# Refining a minibinder against a cysteine hydrolase

The target is a cysteine hydrolase from Alphaproteobacteria, or possibly one domain of it. The site spans a loop and helix near the start of the chain, and a later loop leading into another helix.

Target sequence: MNRCMIVVDMQNYFRPGPGMVAQINQLAATMPTCATLFVHDEQQVPLVKFGRTPPQDSTTMISAMATFPKPGFGIPAQALEWLKKQQPDEVLVAGCHTDANLLAAGFSLFNAGMRPAVLPQLCFGNDWYMHTVTTGVWEREIGKVYQSAAELQFGSL

Starting binder, 67 residues: QDVDDIEFKDDEEVEDRILYLLDRQEEAGMISEYLIDNILDQLDAGELDFDELLDIARFVYNNSLKQ

Folding the sequences together gives this model.
């Protein structure tokens, strides 16, 4: 299997667990990996107008081959182009938040004709119930949900 | 130990298991500070039934990278 990874918004602002960051970085060393960053631009996506607090950093915690800033949800065009150049059989999606940007990334990749997959243990959100529900939505609407890191490794054979 | 393999006798035993699993996940750095606070706030509110407590316990258990 030719797999690549996109890691969504792993920034200090979102306070990811350091063990999860380490696990994602270990996995990133085994396949082509890019990362997105949530970098606010009120003119493109008016978060402040809608009462939202924008992220206040612009540095990824991930050792990725390429990094792509975005002002909002979904996958920026440059990241989609980078992923397509890898000619992947599957795109593994990791990062945050499971029920927001990560879900939007899943649909963006699906709409682009890719095969998005997720390992929920490498994803997080701020609400346990919403994370659990979103994992179910992903399996139903988007693509493969791996149950463990062991399953992920067997799926790459 | 998988939560589904444990015979809990009451809500307190499930809550104790949740707290144990949270501590293990926090030590491993696999669970965010915000998510820990979300779960602890729900436990402190005291309005969850046995099945809802089990669902939280299952979530925290499955939040690990299983073998």

The binder meets the target's R15 to Q23 and Q121 to H131 mainly through its second and third helices and neighbouring loops. All structures and outcomes here are computed, and none has been tested in the laboratory. Each round edits the best design so far, called the reference.

## Round 1: M30->A

The binder's M30, in the loop after helix 1, rests against the target's G19, M20 and Q23.

The predicted effect is strongly negative, and M30 stays. The variant has no reliable pose. Glycine leaves room for a partner's side chain, and methionine probably covers surface around the target's G19 that alanine cannot reach.

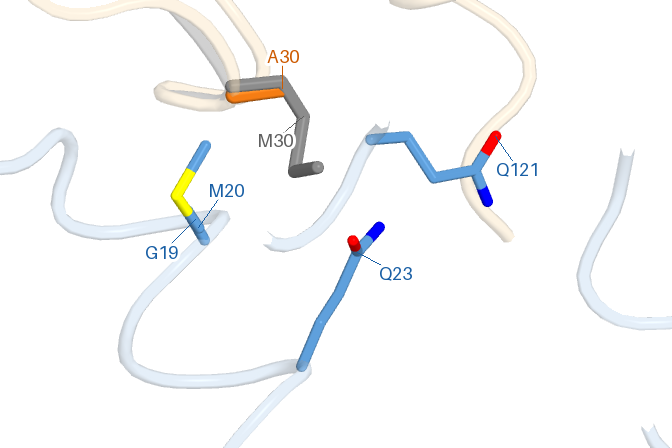
M30->A beside the target's G19, M20, Q23 and Q121, with the old side chain gray, the new one orange and target residues blue. Throughout, dashed lines are the polar contacts of just the one model drawn; some don't hold up in repeat predictions, and the text doesn't count them.

## Round 2: Y34->A

On binder helix 2, Y34 lies against the target's R15 and N126.

The variant scores above the reference and replaces it. A34 only grazes the target's N126. The ring may have crowded this polar patch, costing more than its contacts returned.

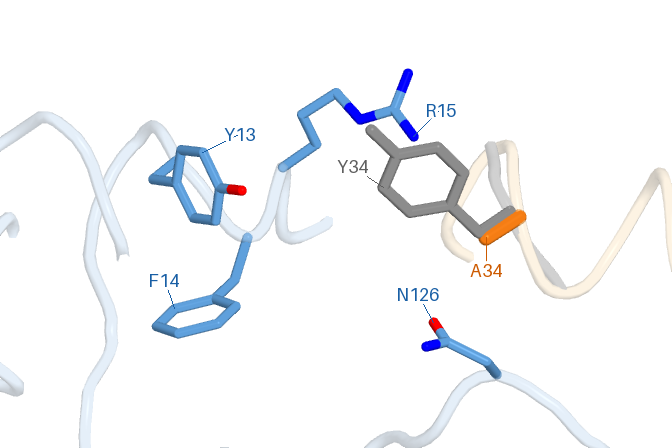
Y34->A with the target's Y13, F14, R15 and N126.

## Round 3: L35->Y + N38->K

Both positions are on binder helix 2. L35 contacts the target's D127 and W128. N38 sits against the target's N126 and D127, hydrogen bonding to D127 and the backbone of W128.

The modelled interface deteriorates sharply, and both edits are dropped. No dependable pose emerges. Tyrosine may be too bulky, or lysine unable to reproduce the amide's short-range bonds.

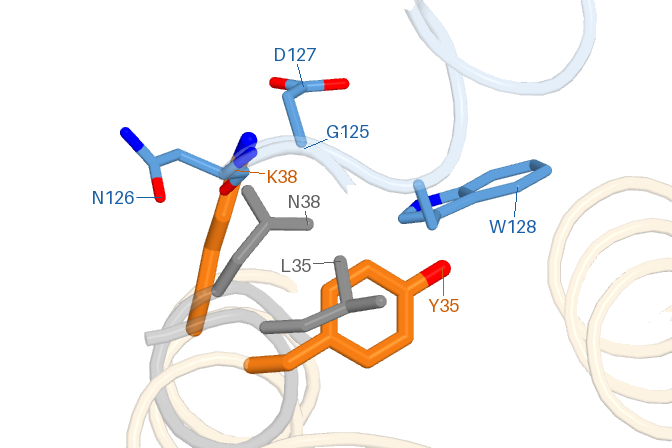
L35->Y + N38->K laid onto the reference pose, with the target's G125 to W128.

## Round 4: A28->L

A28, on binder helix 1, just brushes the target's G19.

The variant scores about level with the reference and is not kept. Leucine makes the same faint contact, suggesting that its extra carbons find little to cover.

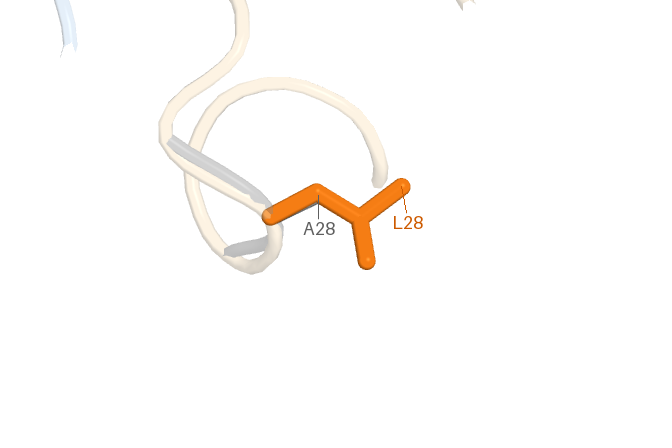
A28->L, with no target residue near enough to draw.

## Round 5: I31->M + E33->D + N38->Y + K66->A

The binder's E33 forms a salt bridge with the target's R15, and N38 bonds to the target's D127 and W128. In the binder's loops, I31 grazes the target's G17 and K66 has no lasting contact.

This variant is expected to be a much weaker binder and is discarded. Its placement is uncertain. Aspartate may fall short of the arginine, and tyrosine removes the bonding amide, but neither edit is isolated.

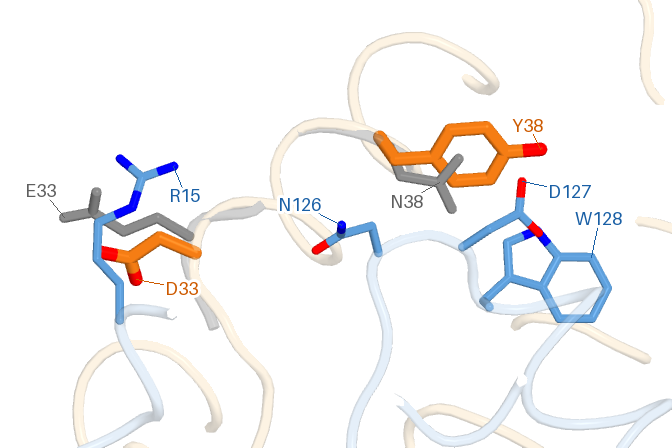
N38->Y and E33->D laid onto the reference pose, with the target's R15, N126, D127 and W128.

## Round 6: N62->D + N63->Y

Near the end of binder helix 3, N62 hydrogen bonds through its backbone to the target's Q121, which N63 scarcely reaches.

The pair is predicted to strengthen binding and enters the reference. Y63 lies against the target's M20 and Q121 and bonds to the backbone of C123. D62 only skims Q121, while the binder's S64 gains a backbone bond to it and L35 reaches the target's N126. Tyrosine, offering both a ring for packing and a hydroxyl for bonding, plausibly drives the gain, though the edits arrive together.

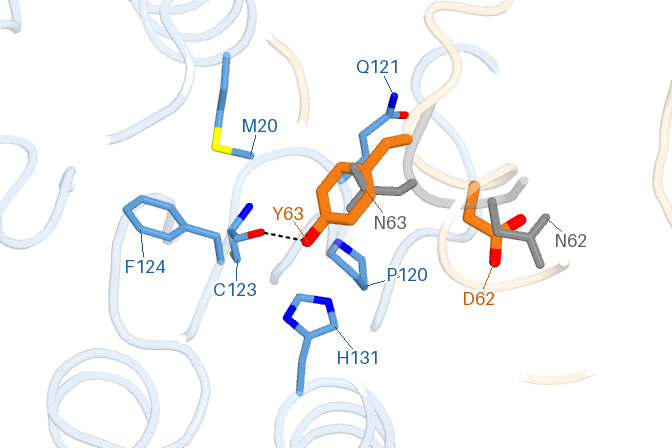
N63->Y and N62->D with the target's M20, P120, Q121, C123, F124 and H131.

## Round 7: A28->L

The binder's A28 still lightly touches the target's G19, now in a design carrying D62 and Y63.

The variant scores far below the reference, so alanine stays. L28 remains marginal, yet the binder's L35 loses the target's N126, Y63 stops packing on the target's Q121, and S64 loses its bond to Q121. Local contacts do not explain why an edit that was neutral in round 4 has these distant effects.

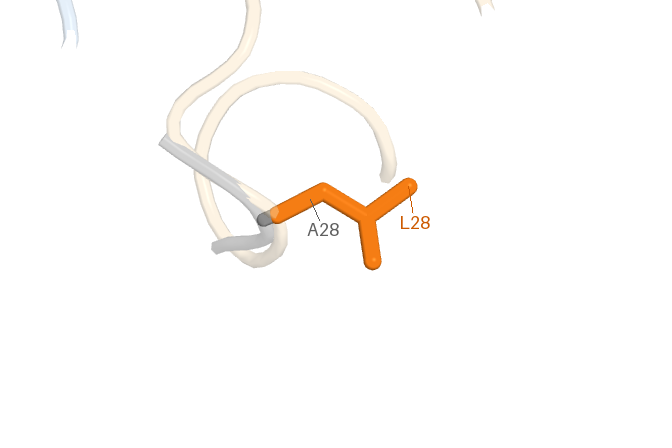
A28->L, with no target residue within drawing range.

## Round 8: Q42->E + F59->V + Y63->N + S64->K

On binder helix 2, Q42 hydrogen bonds to the target's W128. On helix 3, F59 rests on the target's W128 and H131, Y63 engages its M20, Q121 and C123, and S64 bonds through the backbone to Q121.

The predicted effect is heavily negative, and nothing is kept. No convincing pose results. Losing two aromatic rings probably strips away much of the packing, although the blame cannot be divided.

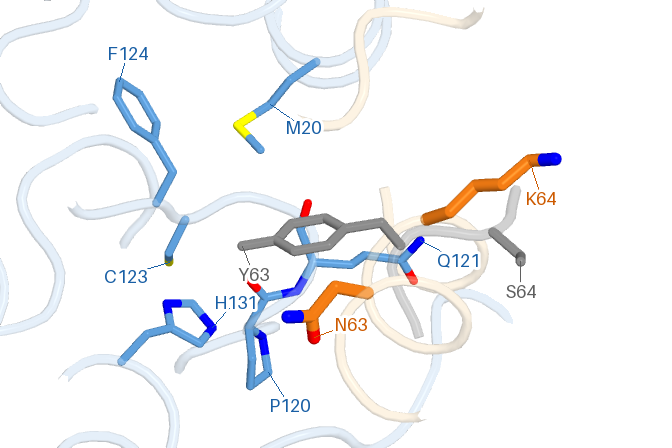
Y63->N and S64->K laid onto the reference pose, with the target's M20, P120, Q121, C123, F124 and H131.

## Round 9: A28->S + Q42->N + I56->M + F59->L

The binder's A28 grazes the target's G19. The other three surround the target's W128: Q42 bonds to it, while I56 and F59 press against it, F59 also reaching the target's H131.

The set is predicted to weaken binding greatly and is rejected. The complex cannot be modelled with confidence. Methionine and leucine preserve hydrophobicity, so the tryptophan may need particular shapes around it as well.

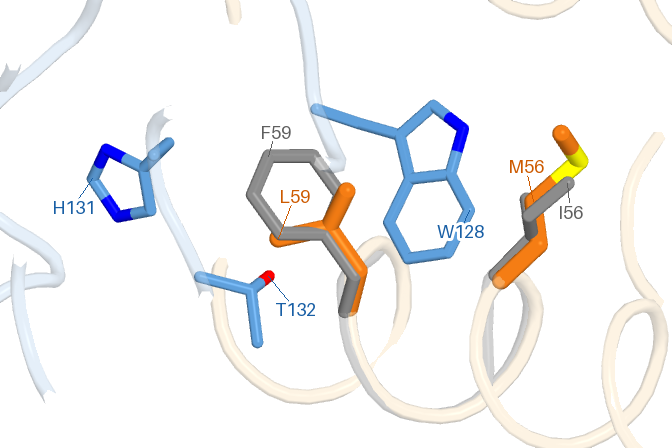
F59->L and I56->M laid onto the reference pose, with the target's W128, H131 and T132.

## Round 10: A34->R + Q42->E + L48->A + Y63->N

The binder's A34 skims the target's N126, Q42 bonds to its W128, and Y63 engages its M20, Q121 and C123. Binder loop residue L48 makes no regular contact.

The modelled interface deteriorates, leaving the reference unchanged. R34 contacts the target's N126, which L35 loses, but brings positive charge close to the target's R15. N63 only grazes the target's P120, Q121 and H131. E42 keeps the bond to W128 and packs against it, and A48 stays out of contact. Repulsion and the missing tyrosine are the likeliest costs.

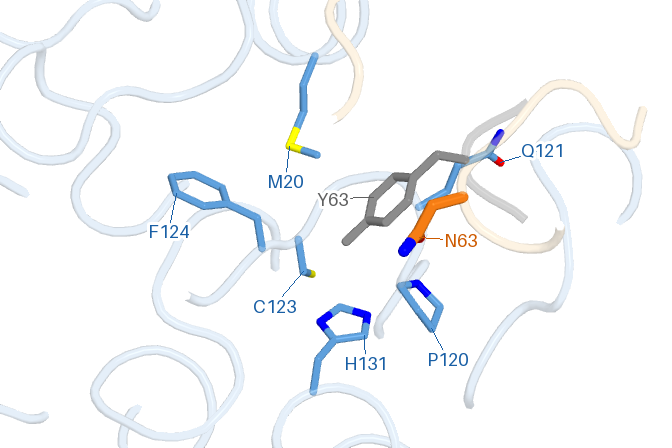
Y63->N with the target's M20, P120, Q121, C123, F124 and H131.

## Round 11: A28->L + Q42->N

The binder's A28 lies at the fringe of the target's G19, and Q42 hydrogen bonds to the target's W128.

The predicted effect is roughly neutral, and the reference stands. L28 still only grazes G19, and the shorter N42 gives up the bond, suggesting it is dispensable. The binder's L65 gains packing on the target's Q121 and L122, perhaps offsetting S64's lost bond to Q121.

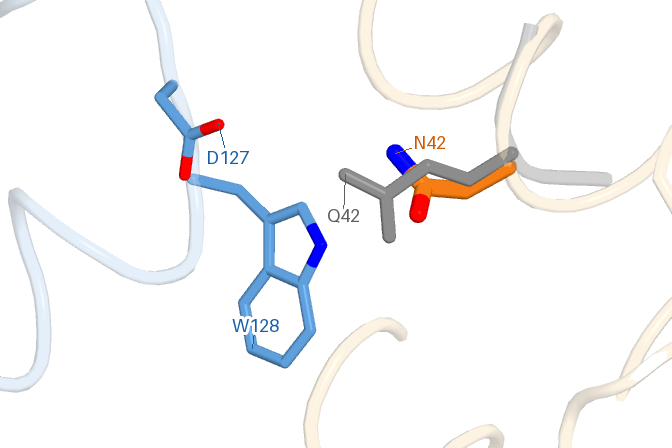
Q42->N with the target's D127 and W128.

## Round 12: F59->W

The binder's F59 sets its ring against the target's W128 and H131.

The variant is expected to be a far weaker binder, so phenylalanine remains. No trustworthy pose is found. Given the losses in sets containing valine or leucine here, the space may be closely matched to a single six-membered ring.

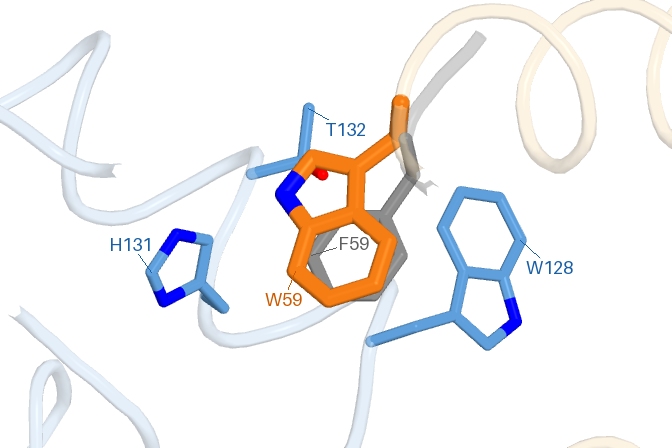
F59->W laid onto the reference pose, with the target's W128, H131 and T132.

## Round 13: N38->V + D62->N

The binder's N38 contacts the target's D127 and bonds to both it and the backbone of W128. D62 lightly touches the target's Q121.

The pair scores far below the reference and is dropped. The binding pose is unresolved. Earlier designs held a pose with N62, so suspicion falls on valine, whose side chain cannot hydrogen bond and is less suited to a helix than many others.

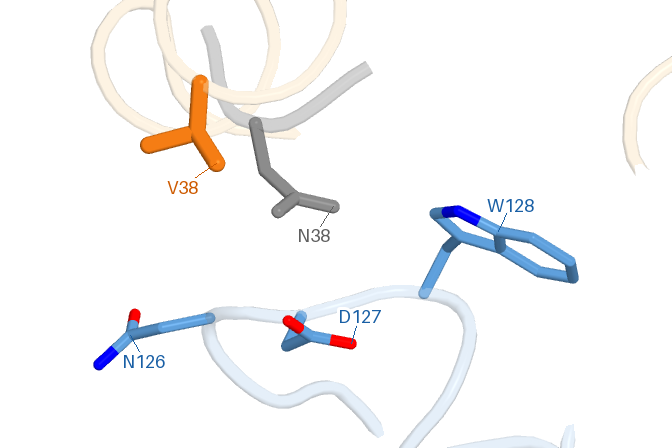
N38->V laid onto the reference pose, with the target's N126, D127 and W128.

## Round 14: M30->F + A34->K + E52->Q + F59->A

The binder's M30 covers the target's G19, M20 and Q23, and F59 meets its W128 and H131. The binder's A34 and, on helix 3, E52 just reach the target's N126 and W128 respectively.

The modelled interface deteriorates severely, and no edit survives. There is no reliable pose to inspect. A rigid ring at 30, positive charge near the target's R15 and a gap at 59 could each contribute.

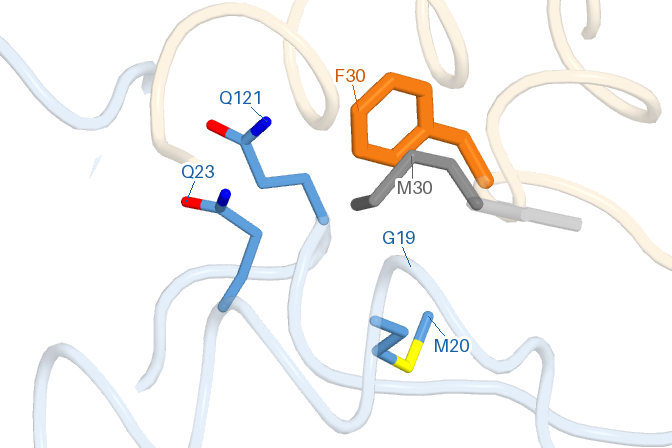
M30->F laid onto the reference pose, with the target's G19, M20, Q23 and Q121.

## Round 15: D11->N + A28->L + Q42->N + S64->E

On binder helix 1, D11 has no persistent contact and A28 grazes the target's G19. The binder's Q42 bonds to the target's W128, and S64's backbone to its Q121.

The predicted effect is positive, and all four edits join the reference. N11 and E64 make no steady contact, while L28 and N42 only brush their old partners. The changes appear elsewhere: the binder's D62 packs against the target's Q121, and Y63 adds bonds to the target's H131 and P120 backbone, though L35 loses the target's N126.

The edits at 28 and 42 were neutral together in round 11, which points to N11, E64 or the combination. The end of helix 3 may now seat better.

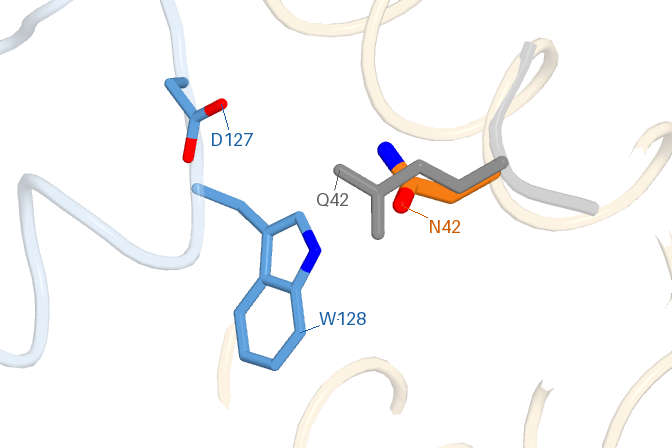
Q42->N beside the target's D127 and W128.

## Round 16: L35->S + Y63->L

The binder's L35 lies on the target's D127 and W128. Y63 packs against the target's M20 and Q121 and bonds to its H131 and the backbone of P120 and C123.

These edits are predicted to weaken binding substantially and are not kept. S35 trades its packing for a bond to the target's G125 backbone, and L63 scarcely reaches Q121. The binder's S32 gains contact with the target's F124, D62 swaps packing for a backbone bond to Q121, and N38 loses its bond to D127. The new contacts apparently cannot replace the lost hydrophobic cover and tyrosine bonds.

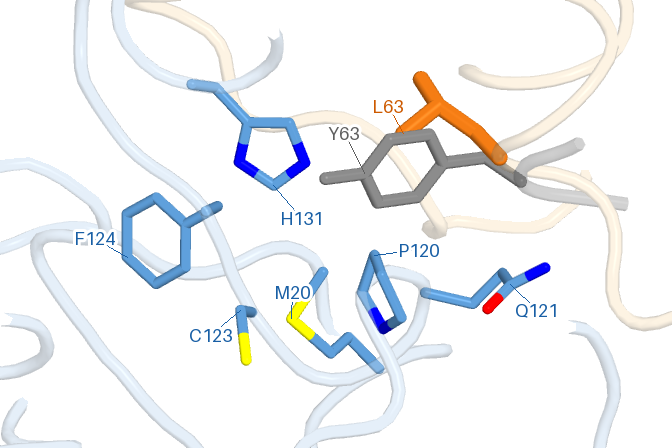
Y63->L with the target's M20, P120, Q121, C123, F124 and H131.

## What the predictions favor

The best design comes from round 15 and carries D11->N + A28->L + Y34->A + Q42->N + N62->D + N63->Y + S64->E. It scores far above the start, with a confidently predicted interface.

Final binder: QDVDDIEFKDNEEVEDRILYLLDRQEELGMISEALIDNILDNLDAGELDFDELLDIARFVYDYELKQ

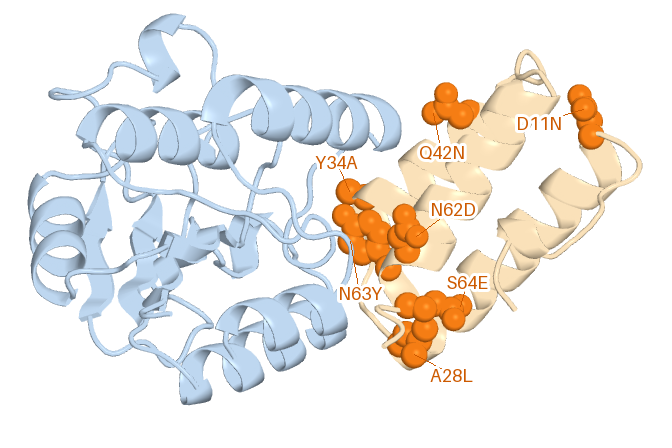
The whole final complex, with the target pale blue, the binder pale orange and side chains that differ from the start as orange spheres.

The predictions favor a fitted, largely hydrophobic cradle for the target's W128, formed by the binder's L35, I39, I56 and F59, with D55 alongside. Beside it, they favor a short amide at binder position 38, bonding to the target's D127 and W128 backbone. Tyrosine suits position 63, packing on the target's M20 and Q121 while reaching nearby polar groups, flanked by the binder's D62 and L65.

At the other patch, the favored binder has M30 over the target's G19, M20 and Q23, G29 bonding backbone to backbone with G19 and M20, an acidic E33 facing the target's R15, and a small residue at 34.

Single edits argue against alanine at binder position 30, tyrosine at 34 and tryptophan at 59. Grouped edits suggest, less firmly, avoiding positive charge near the target's R15, smaller residues at 59, and replacements for L35, N38 or Y63.